The most distinctive residue at this site was a glutamate on one of the target's strands, which the starting binder gripped with both backbone and side-chain hydrogen bonds. The target was a DUF4426 domain-containing protein from Cellvibrionaceae, and the binder an 80-residue helical miniprotein.

Target sequence: MNLRHFPRLACVILLLSSSLAWAQKEIPSARELDESERSKTFGSYTVHFSVFNSAFVPPAVAEIYQINRARNQVLVNISVTQSKDGKTSLGLPAKVSGTAKNLIQQMQTLDFQTISEGEATYYIAPLKHTNEEVYNFAIQVIPEQSGTPLEVRFSRKLYVQEAE

Starting binder: MTIEELLEKLEKAFEELKEKGPEGFDEIMRKAMDIVGKSKYKKSFSLAILVRDIFQEIVQDKGSFDVEEAIKIIKKLLEQ

Backbone model:
Amino acid sequence: MNLRHFPRLACVILLLSSSLAWAQKEIPSARELDESERSKTFGSYTVHFSVFNSAFVPPAVAEIYQINRARNQVLVNISVTQSKDGKTSLGLPAKVSGTAKNLIQQMQTLDFQTISEGEATYYIAPLKHTNEEVYNFAIQVIPEQSGTPLEVRFSRKLYVQEAE
Amino acid sequence: MTIEELLEKLEKAFEELKEKGPEGFDEIMRKAMDIVGKSKYKKSFSLAILVRDIFQEIVQDKGSFDVEEAIKIIKKLLEQ
Repeated sequence: MNLRHFPRLACVILLLSSSLAWAQKEIPSARELDESERSKTFGSYTVHFSVFNSAFVPPAVAEIYQINRARNQVLVNISVTQSKDGKTSLGLPAKVSGTAKNLIQQMQTLDFQTISEGEATYYIAPLKHTNEEVYNFAIQVIPEQSGTPLEVRFSRKLYVQEAE
Repeated sequence: MTIEELLEKLEKAFEELKEKGPEGFDEIMRKAMDIVGKSKYKKSFSLAILVRDIFQEIVQDKGSFDVEEAIKIIKKLLEQ
């Protein structure tokens, strides 16, 4: 029997490489692995993407960035990092755009705002939804220093946050 | 809140999640985000995102996640 431990330290070490973003291996089945896909690599660049309920943002943080906290609203969070010579950057400046399309082809344009904290840059966009609604996201990221479009597509099933 | 107090409170939240597993995710996440909000740390969005990402790694790693290394990473963020 071969009992190989998952390398927990490797996950934490990736954080120590000066990036707040997580690297993740590509996983083959979208129907089973929607939430496990959190990044995609394009040469030296990695686009990080996550979708989380806006109500989990601390109220003080939401006030700073004028984020509306609502049970039926998620935030789409995008950042791009670059790895060179064994070092990974914080989130880089980029032009970020995208759409979210539900299963009946109703499309919303994502309105990204920039969050800059020190040298790290993030892009967030709100998306209102109904409970258990599935959205297909199409995101374009153009890092300012390269000008090369990086395109990511992913799906998420979205849940309305239960009352506290 | 001091940096030492913040790190200690977050460490306790991470250890609690390790013990409780995925069932505790939402309850313990709310505690952790309350800690983040009360910290008044100037990079509070970065801290919130990092804490959430650590929570996800803890539940994916099934209880052998290295909490001490996670705290070191947060400390580096806080020290800038």

All structures were computed, and every change in binding reflects a model's assessment of the interface, not a measurement.

That glutamate, the target's E117, met the beginning of the binder's helix 3. There, binder F45 nestled among target V61, Y65, I115, Y122 and I124. Further along, the helix crossed the target's F52 and reached its R38, while helix 2 lay against target F56 and P58. Each round mutated the baseline, meaning the best design up to that point.

## Round 1: A48E

Binder A48, in helix 3, only grazed the target's P58. Put simply, A48E was predicted to make the binder stick far less tightly. The glutamate lay against P58, but the binder shifted and its S44 lost a backbone hydrogen bond to target E117. Carrying a carboxylate into such nonpolar surroundings probably cost more than the contact repaid. The alanine stayed.

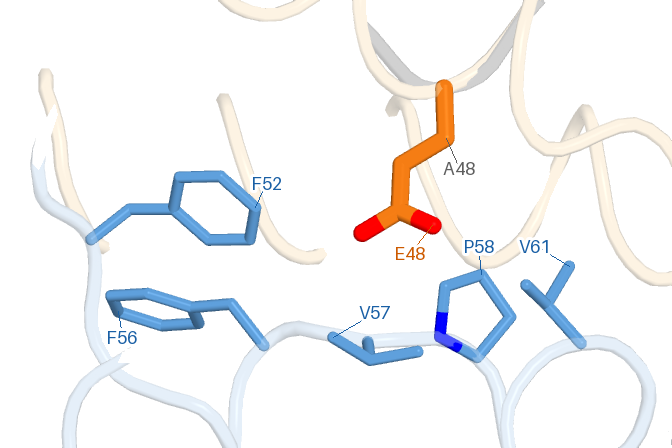
A48E near target F52, F56, V57, P58 and V61, with the old side chain gray, the new one orange and target residues blue. Dashes in these pictures mark polar contacts in a single prediction; only those that persist from model to model count as bonds in the text.

## Round 2: G37F+F65W

Binder G37, in helix 2, brushed target P58 and A60, while F65, in a binder loop, had no lasting contact. Relative to the starting design, the pair made the modelled interaction much weaker and was discarded. The new F37 rested on target P58 and V61, and W65 made no stable contact. Meanwhile binder M33 and V36 came off P58, and F45 off V61. The ring may have crowded out its neighbours, though the tryptophan could share the blame.

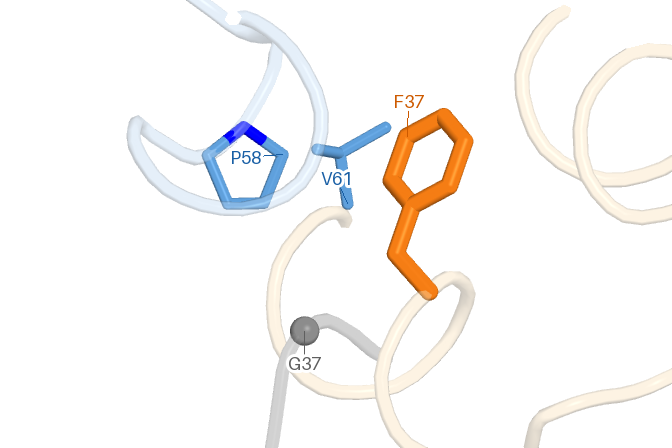
G37F beside target P58 and V61.

## Round 3: D53V+A70D

Neither D53 in the binder's helix 3 nor A70 in its helix 4 touched the target consistently. In this variant, the binder's predicted hold was weaker, so neither mutation was kept. The pose moved, but neither replacement found a steady partner, and the contacts did not explain the loss. Valine and aspartate are both mediocre helix formers, so an effect on the binder's fold was possible.

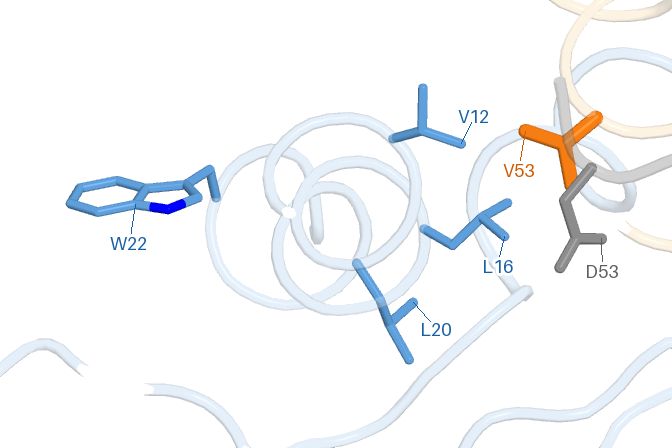
D53V with target V12, L16, L20 and W22.

## Round 4: F45Y+Q60D

Both positions lay in helix 3. Binder F45 occupied the hydrophobic pocket and bonded to target E117 through its backbone, while Q60, at the far end, hydrogen-bonded to target R38. Our model estimated that F45Y+Q60D boosted binding, and this became the baseline.

The tyrosine preserved the ring's packing and the backbone bond, and added a hydrogen bond to the target's N77. The aspartate formed a salt bridge with R38. Both made chemical sense, with a hydroxyl finding a polar partner in a greasy pocket and an acid meeting a base. They were never tested apart, so the credit belonged to the pair.

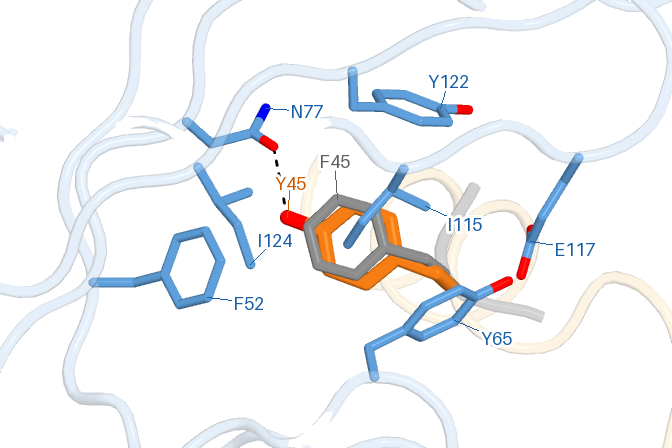
F45Y among target Y65, N77, I115, E117, Y122 and I124.

## Round 5: A48M

Binder A48 still made only glancing contact with target P58. With A48M, the binder was expected to stick more tightly, and the mutation was carried forward. The methionine reached target F52 and V57 as well as P58. Read alongside the glutamate of round 1, this suggested that there was room for a longer side chain, provided it was nonpolar. Methionine's flexibility probably helped it fit.

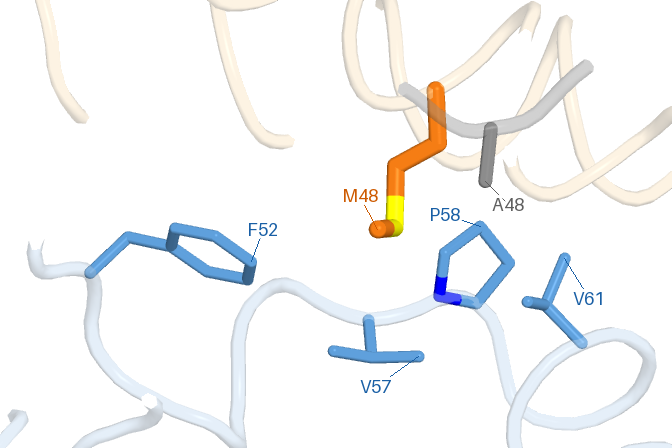
A48M with target F52, V57, P58 and V61.

## Round 6: S44L

Binder S44, in the loop leading into helix 3, made a backbone hydrogen bond to target E117. Relative to the baseline, S44L made the predicted interaction far weaker, and the serine was retained. The model could not place this variant with any confidence, so there were no reliable new contacts to read. A serine just ahead of a helix often caps it, and leucine might have disturbed that geometry or sat badly beside the target's carboxylate.

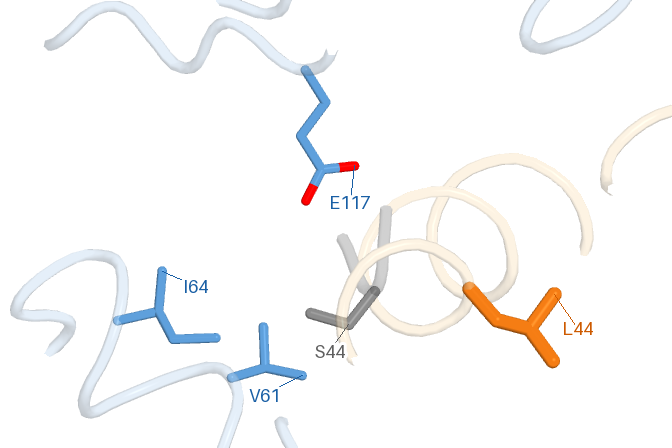
S44L laid onto the earlier design's pose, near target V61, I64 and E117.

## Round 7: E23A

Binder E23, early in helix 2, had no regular partner on the target. In the E23A variant, the computed hold was essentially unchanged, and the baseline stood. The alanine found no partner either, so this position probably contributed little to the interface.

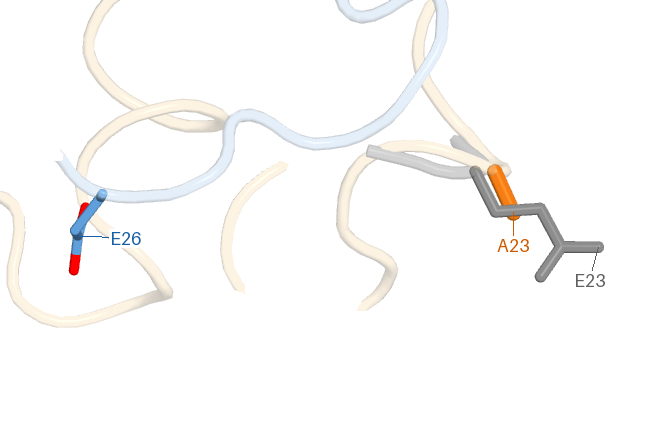
E23A with the target's E26.

## Round 8: R52I

Binder R52, in helix 3, leaned on the target's F52 and hydrogen-bonded to the backbone of target V51. Our model estimated that R52I strengthened binding, making this the new baseline.

The isoleucine gave up the hydrogen bond but stayed against F52, where a compact hydrophobe plausibly suited the ring better than a long, charged chain. The binder also resettled: its D26 and R30 bonded to target Q161, and its K42 met target A60. Binder V36 left target P58, and K43 and the backbone of S44 let go of target E117. Some of the gain may have come from this rearrangement.

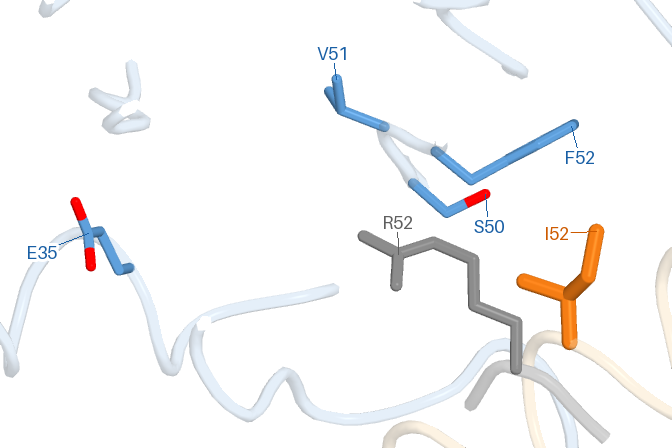
R52I near target E35, S50, V51 and F52.

## Round 9: D53N

In the current pose, binder D53 rested against target C11 and V12. Put simply, D53N left the binder predicted to stick about as before, and it was not adopted. The asparagine hydrogen-bonded to target S50 instead, while binder D60 lost its bonds to the backbone of target R8 and L9. Apparently the charge at position 53 was dispensable when a polar residue of similar size took its place.

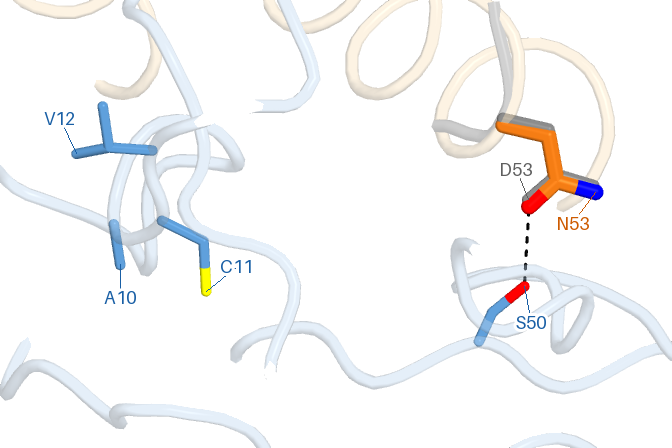
D53N with target A10, C11, V12 and S50.

## Round 10: D26N+Q56F

Binder D26, in helix 2, touched target F56, hydrogen-bonded to target Q161 and formed a salt bridge with target R4. Binder Q56, in helix 3, bonded to the backbone of target V51. Relative to the baseline, the modelled interaction was neither stronger nor weaker, and the pair was set aside.

N26 kept only the contact with target F56, and the binder's new phenylalanine lay against target R38 and F52. Binder D60 again slipped off target R8 and L9. Added packing may have offset the lost polar contacts, or neither may have mattered much.

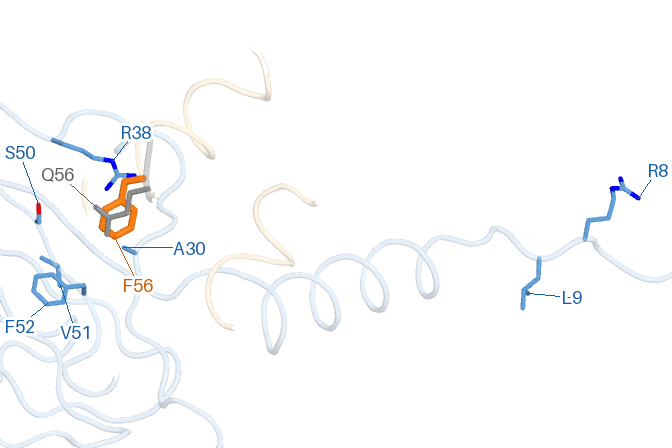
Q56F among target R8, L9, R38, S50, V51 and F52.

## Round 11: D53N+F55L

Binder D53 lay on target C11 and V12, while F55, also in helix 3, had no persistent contact. In the double variant, the predicted hold was about the same, so the baseline remained. N53 bonded to target S50, as in round 9, and L55 did not engage the target. Since D53N alone had been neutral, the leucine seemed to make little difference.

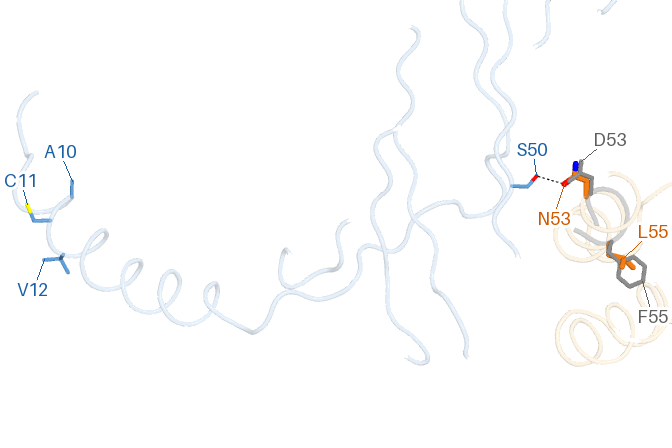
D53N+F55L, with target A10, C11, V12 and S50 drawn.

## Round 12: E57K

Binder E57, in helix 3, hydrogen-bonded to the backbone of target A10 and touched target W22. Our model estimated that E57K did not appreciably change binding, and it was not kept. The lysine made no steady contact. That even a charge reversal was tolerated suggested that these contacts with the target's N-terminal stretch carried little weight.

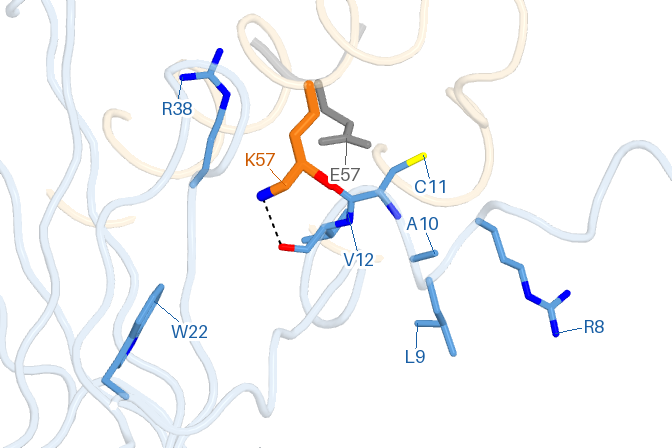
E57K near target A10, C11, V12, W22 and R38.

## Round 13: Q56F

This time binder Q56, with its bond to the target's V51 backbone, was mutated alone. The binder was expected to stick much as before, and the glutamine stayed. The ring again settled on target R38 and F52, so trading a hydrogen bond for aromatic packing looked like an even exchange.

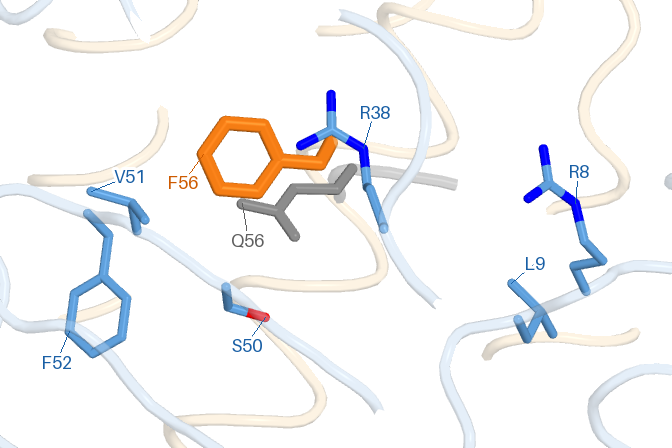
Q56F with target R38, S50, V51 and F52.

## Round 14: D26N

Binder D26, the partner of target R4, F56 and Q161, was likewise mutated alone. Relative to the baseline, D26N left the computed interaction about level and was not taken up. The asparagine kept F56 and Q161 but lost the salt bridge to R4, which was therefore probably worth little. The neutral result of round 10 had evidently not concealed two opposing mutations.

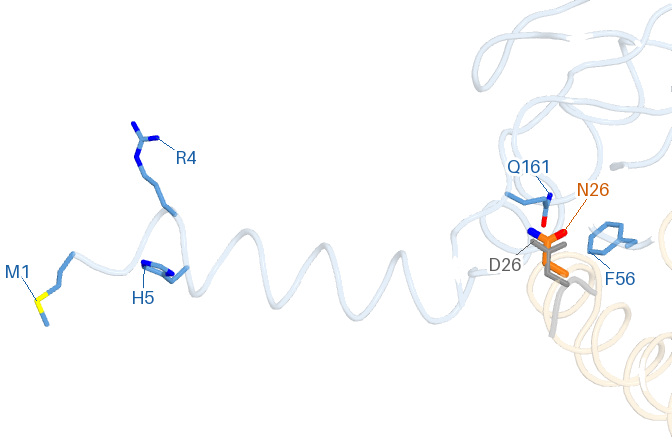
D26N near target R4, F56 and Q161.

## Round 15: L6I

Binder L6, in helix 1, sat away from the target. In the L6I variant, the predicted hold was effectively unchanged, and the leucine remained. The isoleucine also made no contact. Even this remote mutation dislodged binder D60 from target R8 and L9, as had happened in every round since the ninth, suggesting that those contacts were loose and inessential.

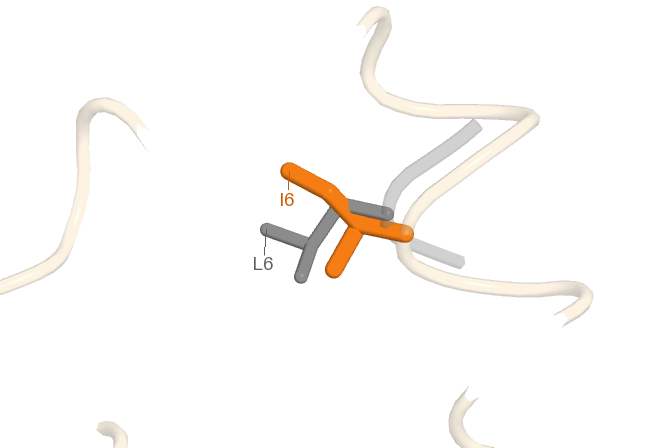
L6I, with no target residue close enough to be drawn.

## What the target wants

The best design was the round 8 baseline, F45Y+A48M+R52I+Q60D, with a confidently modelled interface and predicted binding far better than the start.

Final binder: MTIEELLEKLEKAFEELKEKGPEGFDEIMRKAMDIVGKSKYKKSYSLMILVIDIFQEIVDDKGSFDVEEAIKIIKKLLEQ

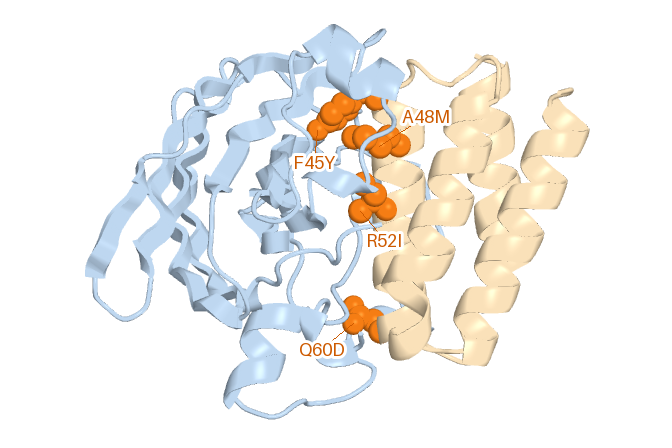
The whole final complex, with the target pale blue, the binder pale orange and the side chains that differ from the start as orange spheres.

The predictions favored an interface built on the binder's helix 3. They preferred a flexible hydrophobe at position 48 against target F52, V57, P58 and V61, and a compact one at 52 against F52. As a pair, they favored tyrosine at 45, filling the pocket and bonding to target N77, and aspartate at 60, facing target R38. Binder S44 and S46 supplied small polar side chains for target E117, and helix 2 covered target F56 and P58, although S46 and most of that helix went untested.

The predictions argued against an acid at binder position 48, leucine at 44, and the combinations G37F+F65W and D53V+A70D. They were largely indifferent to the substitutions at 6, 23, 26, 55, 56 and 57, to asparagine at 53, and to the contacts with the target's N-terminal stretch that came and went along the way.